The starting design is an 81-residue helical minibinder against an allene oxide cyclase barrel-like domain-containing protein from Nocardioides.

Target: MFSTLARTLLVTGTVAAATLVAGSASASVTNTRSEVHFAPADAVVATCADGSEIGLGFDIVRNIHDTYDDDGTLLQESRNVNFTGIFENLSTGEQYVFQGTRIVTFDFVAGTLFGRGNYRTVTLPHAGVVLHAAGMQVIDLETGLLMESAGAAIDEWVAGPGAVCSLFGLEGP

Starting binder: MLTPEQFEKLLKIAEKYKDPKVKAQNYRNVAFLYYEQQDGDLDELPDWLKEQAKKSDDPVFKAVSKQIVKSPKALVIEAEA

A model of the two together, with the target as the first chain:
């Protein structure tokens, strides 16, 4: 059984594209592309002391490489991810745009997720880099827990909204 | 497939990390795993987090839960990037 039709789409919104290829006698490899858009209003990542809400939007392109064993079991998925991110103060419409990259590898044999990239570098005129996340993580796929982390790989707002609020000259709550 | 008791155990393991950013990230990862196990039901995630926050004394978990409950879609969108 063989399907040559992919449901890979370019859309304005959230779409996940999946392509399944079955090789009956040997291991197989597939490659797909996924393109996804999120508006900043879709994801509030900080609420600042004055009540302003900061949204995070994305335009994401993934190139996905899947490797299967002879039985059609997915062994590994590698993603080369490129994105444009937008922080927006939803009260004022002020925006800061950044570019990001990530290489992601799901190893289903080892049960790990490896991620590495330059996720966020927001630079302001006359202030330089004011928000930065880049580095490497290894995550246990069964538990979600970090096994390893190096560099500034964890976004500053996960522990609190202050860094994102400061981007707009605002205090965290 | 994790049981409710196994999720609570994972939250207790995450709580033991000293670095607040590592701790917060692990809490978010466990929350995302819960969301995926509920077939991506965004409505189930806030209710579960509110119940878990009542049982927790960790201010980092309470802050992470409050943030996710306010905008559950943000957790999903961040994972997409």
């Amino acid at each position: 059984m063989f399907s040559t039709l992919a449901r890979t789409l370019l859309v304005t919104g959230t779409v996940a594209a999946a392509t399944l290829v079955a090789g009956s006698a040997s291991a197989s490899v597939t490659n797909t592309r996924s393109e996804v858009h999120f508006a900043p209003a879709d994801a509030v990542v900080a609420t600042c002391a004055d009540g302003s809400e900061i949204g995070l939007g994305f335009d994401i392109v993934r190139n996905i490489h899947d490797t299967y064993d002879d039985d059609g079991t997915l062994l590994q998925e590698s993603r080369n991810v490129n994105f444009t991110g937008i922080f927006e103060n939803l009260s004022t419409g002020e925006q800061y745009v950044f570019q990001g990259t990530r290489i992601v590898t799901f190893d289903f044999v080892a049960g790990t997720l490896f991620g590495r990239g330059n996720y966020r570098t927001v630079t302001l005129p006359h202030a330089g880099v004011v928000l930065h996340a880049a580095g490497m993580q290894v995550i246990d796929l069964e538990t979600g827990l970090l096994m390893e982390s190096a560099g500034a790989a964890i976004d500053e707002w996960v522990a609190g909204p202050g860094a994102v609020c400061s981007l707009f000259g605002l205090e965290g709550p | 497939m994790l049981t409710p008791e196994q999720f609570e155990k994972l939250l207790k393991i995450a709580e033991k990390y000293k670095d607040p950013k590592v701790k917060a990230q692990n809490y978010r990862n466990v929350a995302f795993l819960y969301y995926e196990q509920q077939d991506g039901d965004l409505d189930e995630l806030p209710d579960w987090l509110k119940e878990q926050a009542k049982k927790s004394d960790d201010p980092v978990f309470k802050a992470v839960s409050k943030q996710i409950v306010k905008s559950p879609k943000a957790l999903v969108i961040e994972a997409e990037a």

Binder helices 1 and 2 rest against the target's T143–L146 loop. Helix 5 covers target F38, A43 and F58 and reaches W157, while binder E80 forms a salt bridge with target R62. Nothing here is measured in a lab: all structures and outcomes are computed.

## Trial 1: Helices 1 and 2

Q: Does L10Y/A14M/N29T/L33N leave binding intact?

A: No, predicted binding is badly impaired. Originally, binder L10 and L33 touch target T143, and N29 hydrogen-bonds to the target's G144 backbone. The variant cannot be placed reliably, so its contacts are unknown.

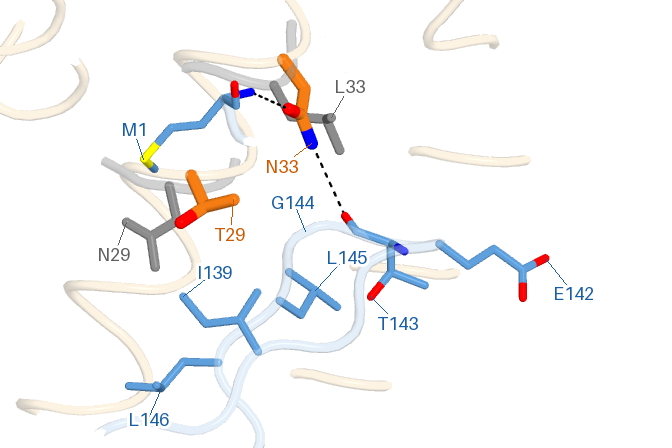
N29T and L33N near target T143 and G144, with old side chains gray, new ones orange and target residues blue. Throughout, dashed lines are the polar contacts of just the one model drawn; only those that persist from model to model count as bonds in the text.

## Trial 2: Positions 26 and 33

Q: How does N26S/L33F change predicted affinity?

A: Predicted affinity falls. Binder S26 keeps the hydrogen bond to target L146's backbone but loses asparagine's packing, while F33 adds target E142. The binder shifts, and its V22 and A24 lose their contacts, possibly outweighing the gains.

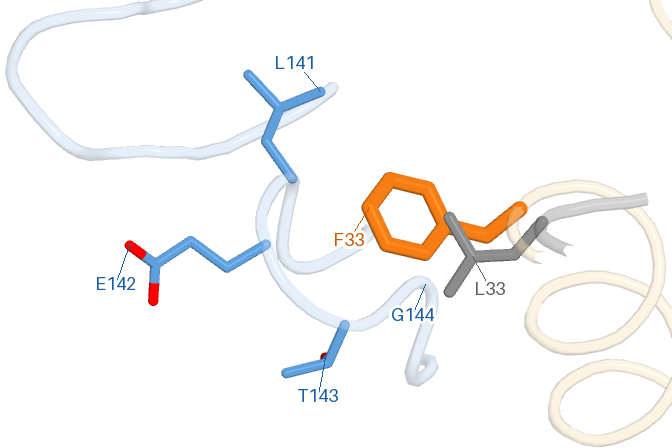
L33F beside target L141–G144.

## Trial 3: Across the helices

Q: What does L10A/K21L/Q67R/E78I do to the complex?

A: It greatly weakens the modelled complex. Binder A10 lets go of target T143, R67 moves its hydrogen bond from target V45 to W157, and I78 meets target E156. A greasy side chain may suit that acid poorly, but no swap is isolated.

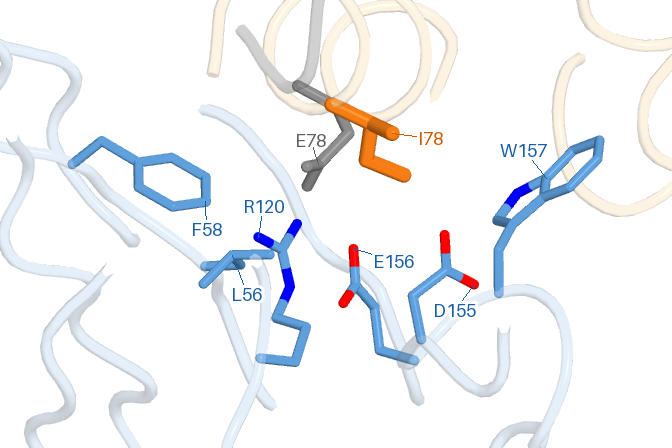
E78I near target D155, E156 and W157.

## Trial 4: Positions 29 and 70

Q: Does N29D/K70Y make the binder stick better?

A: No, predicted binding is far worse. In a shifted pose, binder D29 bonds to target T4 instead of G144, and Y70 trades a salt bridge with target E53 for contact with W157. Either original link may help position the binder.

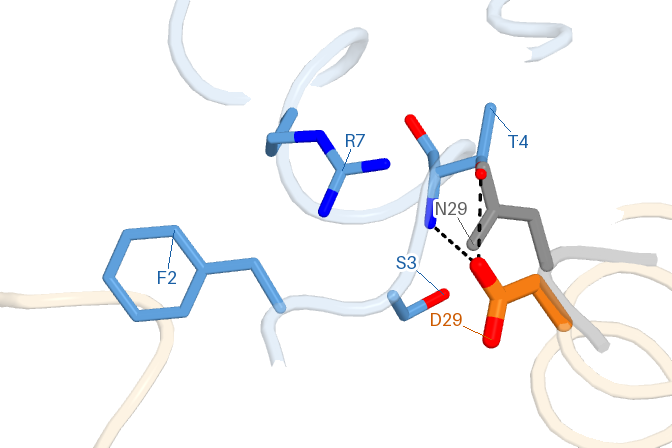
N29D near target S3 and T4, with the old binder overlaid on the new pose.

## Trial 5: The N-terminal end

Q: How does L2E/L10M affect binding?

A: Predicted binding suffers heavily. Binder M10 still touches target T143, but E2 brings a negative charge near target E142, which leucine only grazed. Repulsion may contribute, as may the loss of binder K70's salt bridge.

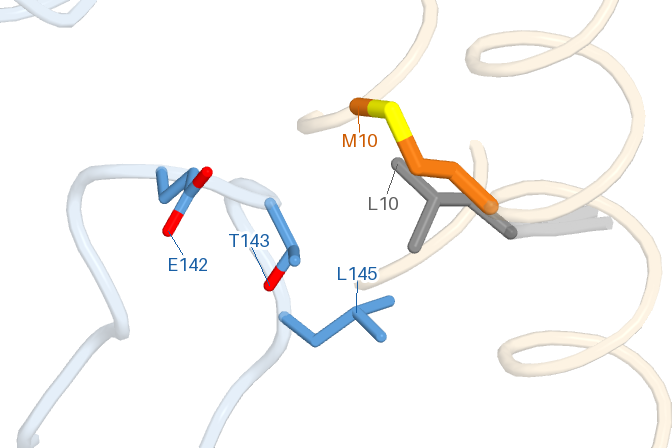
L10M near target E142, T143 and L145.

## Trial 6: Position 2 and helix 2

Q: Does binding survive L2M/V22F/N26S/L33F?

A: Yes, predicted binding improves, and this becomes the baseline. Where binder V22 touched target I154, F22 lies along target L146–S149. The pose shifts, and binder F33 covers target L141–G144.

Only L2M/V22F separates this from trial 2. Since binder M2 merely brushes the target, the broad ring of F22 is the likelier cause.

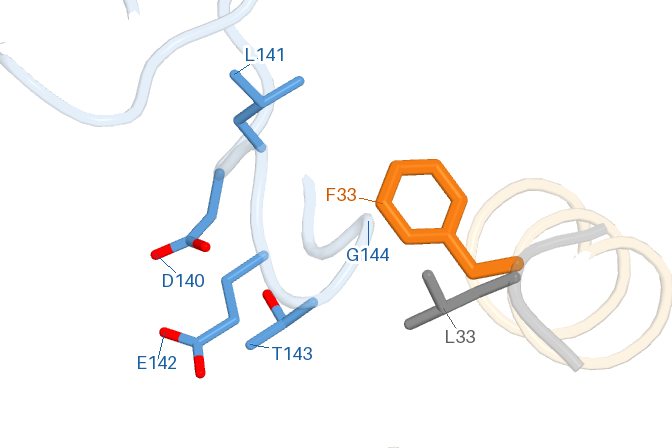
L33F beside target D140–G144.

## Trial 7: Position 26 and helix 5

Q: What happens to affinity with S26N/E78D/A79S/E80R?

A: Predicted affinity drops sharply. The shorter binder D78 keeps its salt bridge to target R120 but loses packing, including on target L56 and F58. Binder R80 gives up the salt bridge to target R62. Both losses plausibly matter.

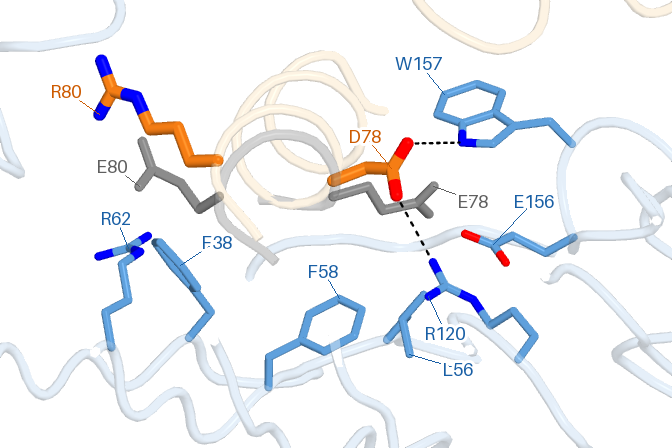
E78D and E80R near target L56, F58, R62 and R120.

## Trial 8: Moving the aromatics

Q: What does F22N/R28V/F33Q/E78F do to the complex's strength?

A: It is predicted to be far weaker. The swaps remove both rings lying along target L141–S149 and replace two partners of target W157. No dependable pose emerges to show which matters most.

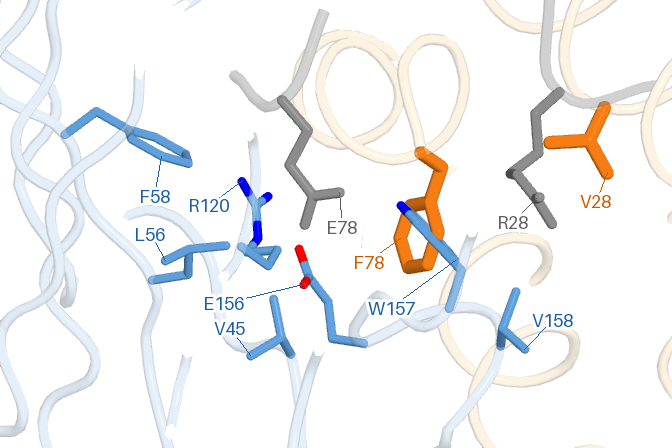
E78F and R28V near target R120 and W157, overlaid on the baseline pose.

## Trial 9: Valine and proline

Q: Does F22V/A74P tighten binding?

A: No, predicted binding is much worse, and the binder's placement is uncertain. Valine probably cannot span target L146–S149 as binder F22 does. Proline may also distort helix 5 where binder A74 meets target W157.

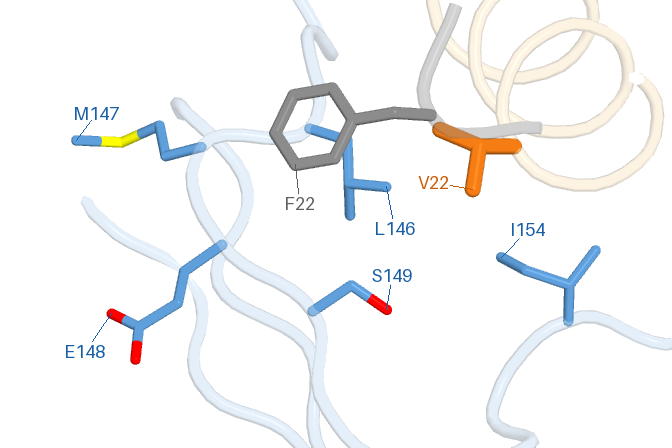
F22V near target L146–S149 and I154.

## Trial 10: Positions 10 and 78

Q: What is the effect of L10A/E78K?

A: It is favourable: predicted binding improves, and both swaps join the baseline. Binder E78 paired with target R120 but sat near the acidic D155 and E156. K78 forms salt bridges with those acids, which may outweigh repulsion from R120. Binder A10, now touching target L145 instead of T143, could also contribute.

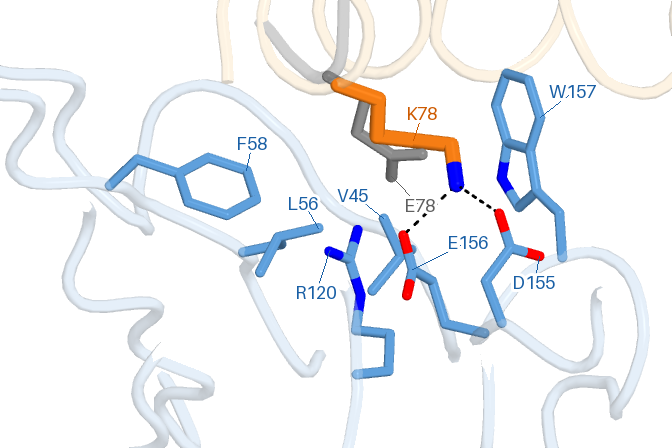
E78K among target R120, D155, E156 and W157.

## Trial 11: Positions 48 and 78

Q: Does W48I/K78N leave binding intact?

A: Yes, predicted binding is essentially untouched, and the baseline stays. Binder position 48 has no lasting target contact either way. N78 hydrogen-bonds to target D155 and E156, suggesting that a neutral donor can stand in for lysine.

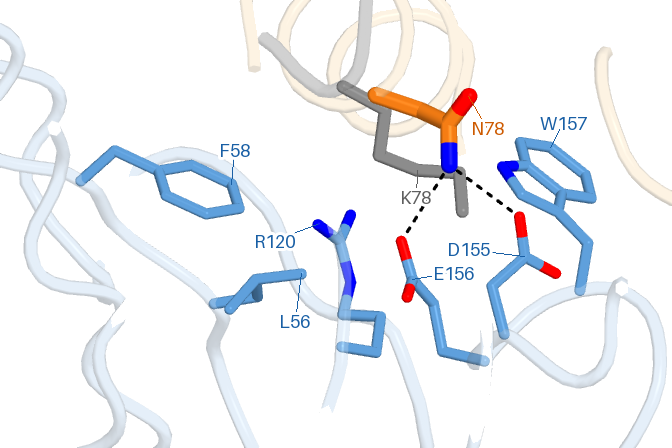
K78N near target D155, E156 and W157.

## Trial 12: Helices 2 and 5

Q: How does affinity respond to F22V/S26N/A74P/K78L?

A: Predicted affinity falls. The pose shifts, binder V22 touches target I154 instead of L146–S149, and neither P74 nor L78 holds a steady contact. Both helices seem to loosen their grip.

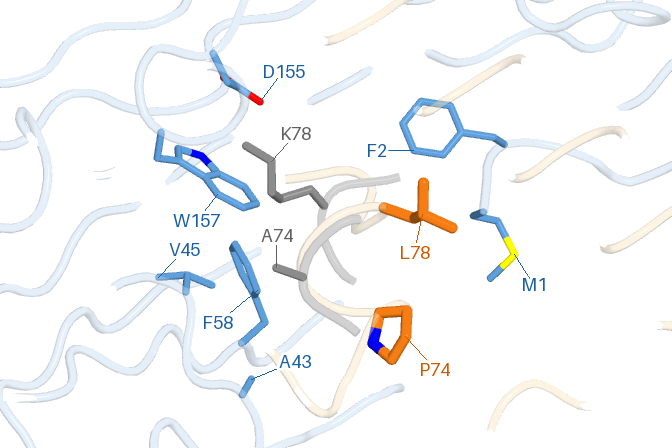
K78L and A74P near target F58, D155 and W157.

## Trial 13: Positions 13 and 25

Q: What does I13F/Q25T do to the complex?

A: It weakens the modelled complex severely. Binder positions 13 and 25 still touch target L145 and L146 respectively, so local contacts do not explain the drop. Farther away, binder I77 and K78 lose target L56.

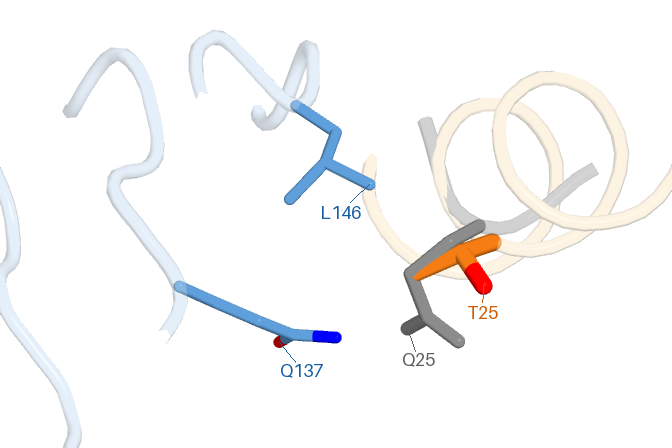
Q25T beside target Q137 and L146.

## Trial 14: Positions 26 and 77

Q: Does S26V/I77R help the binder stick?

A: No, predicted binding is far worse. Binder V26 lacks serine's hydroxyl and loses the hydrogen bond to target L146. Binder R77 keeps target F38 but loses A43, L56 and F58, a nonpolar patch that probably disfavours charge.

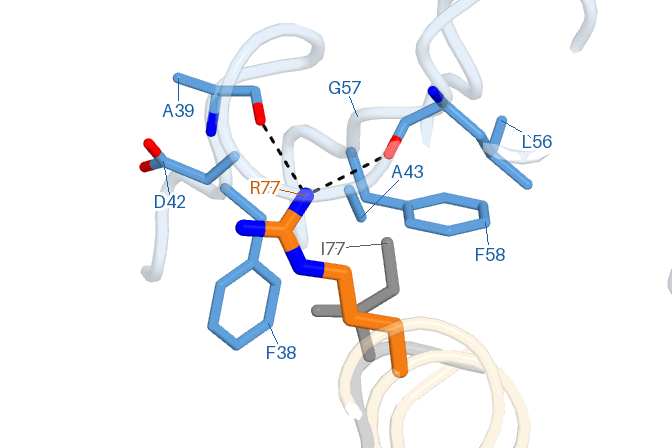
I77R among target F38, A43, L56 and F58.

## Trial 15: Positions 13 and 28

Q: How does I13T/R28K affect binding?

A: Predicted binding is about the same, so neither swap is kept. Binder T13 still meets target L145, and K28 still rests on target W157, apparently filling the old roles.

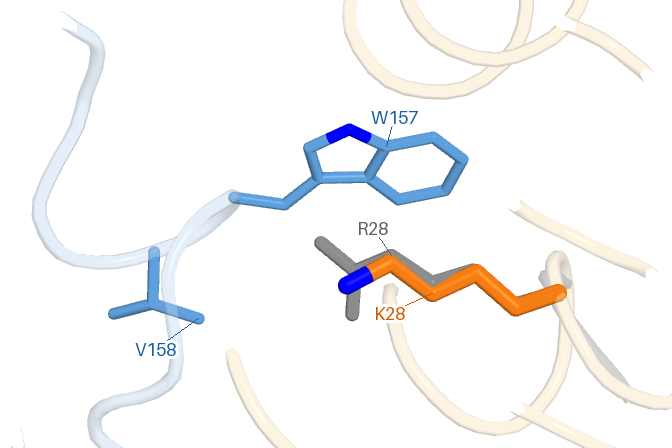
R28K beside target W157 and V158.

## Trial 16: Helix 2 and position 80

Q: Is binding preserved with V30Q/F32D/F33L/E80N?

A: No, predicted binding is impaired. Binder Q30 gains a hydrogen bond to target T143, but D32 loses target F2 and L33 covers less of the loop. Binder N80 replaces the salt bridge to target R62 with a hydrogen bond. The cost may be shared.

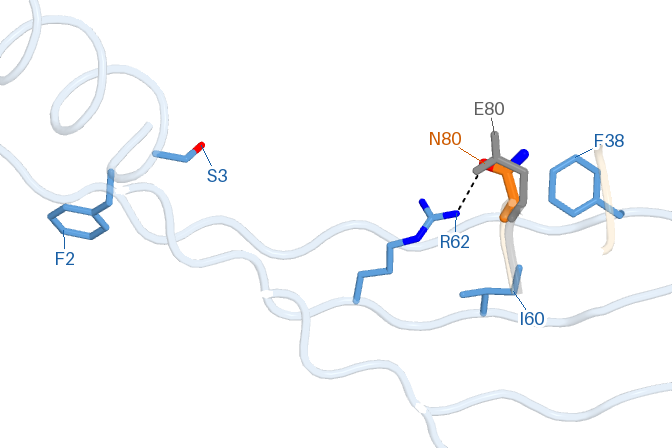
E80N near target F38 and R62.

## Trial 17: Positions 67 and 80

Q: Where does Q67W/E80Q take affinity?

A: Predicted affinity falls. Binder W67 touches target W157 without glutamine's bond to its backbone. Binder Q80 hydrogen-bonds to target R62 but cannot pair charges with it. Either loss could be responsible.

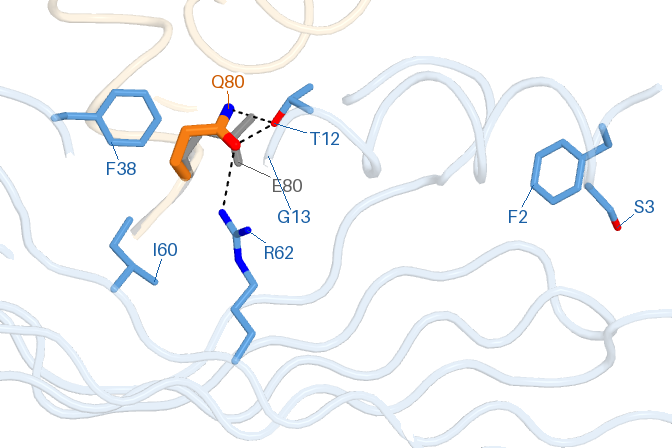
E80Q near target F38, I60 and R62.

## Trial 18: Positions 32 and 78

Q: What does F32Y/K78L do to the complex's strength?

A: It weakens the predicted complex. Binder Y32 loses target F2, while L78 keeps only target W157. Leucine offers the neighbouring acids no polar partner, which may be part of the cost.

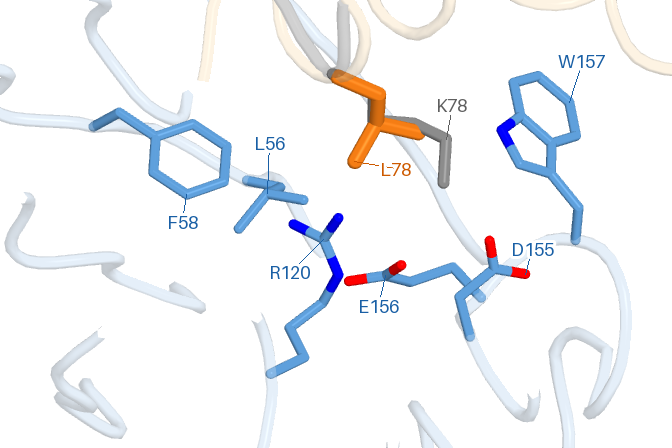
K78L near target D155, E156 and W157.

## What this target wants

The best design comes from trial 10. It carries L2M/L10A/V22F/N26S/L33F/E78K and is predicted to bind far better than the start.

Final binder: MMTPEQFEKALKIAEKYKDPKFKAQSYRNVAFFYYEQQDGDLDELPDWLKEQAKKSDDPVFKAVSKQIVKSPKALVIKAEA

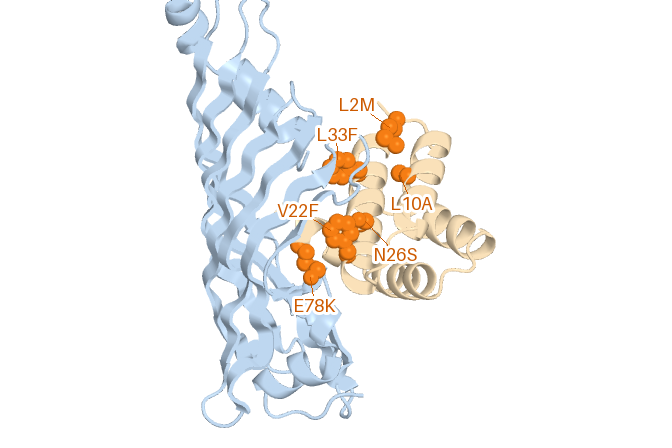
The final complex, with the target pale blue, the binder pale orange and changed side chains as orange spheres.

Because the swaps come in groups, individual preferences are inferred. Along target L141–S149, the predictions favor phenylalanines at binder positions 22 and 33 together, with Y17, S26 and N29 hydrogen-bonding to the target backbone. Binder R28, Q67 and A74 gather around target W157.

On helix 5, they favor hydrophobic I77 against target F38, L56 and F58, a donor such as lysine or asparagine at 78 facing target D155 and E156, and acidic E80 beside target R62.

Predicted binding is poorer in variants that remove the ring at binder position 22, put proline at 74, charge 77, make 78 nonpolar or take the acid from 80, so those are the swaps to avoid.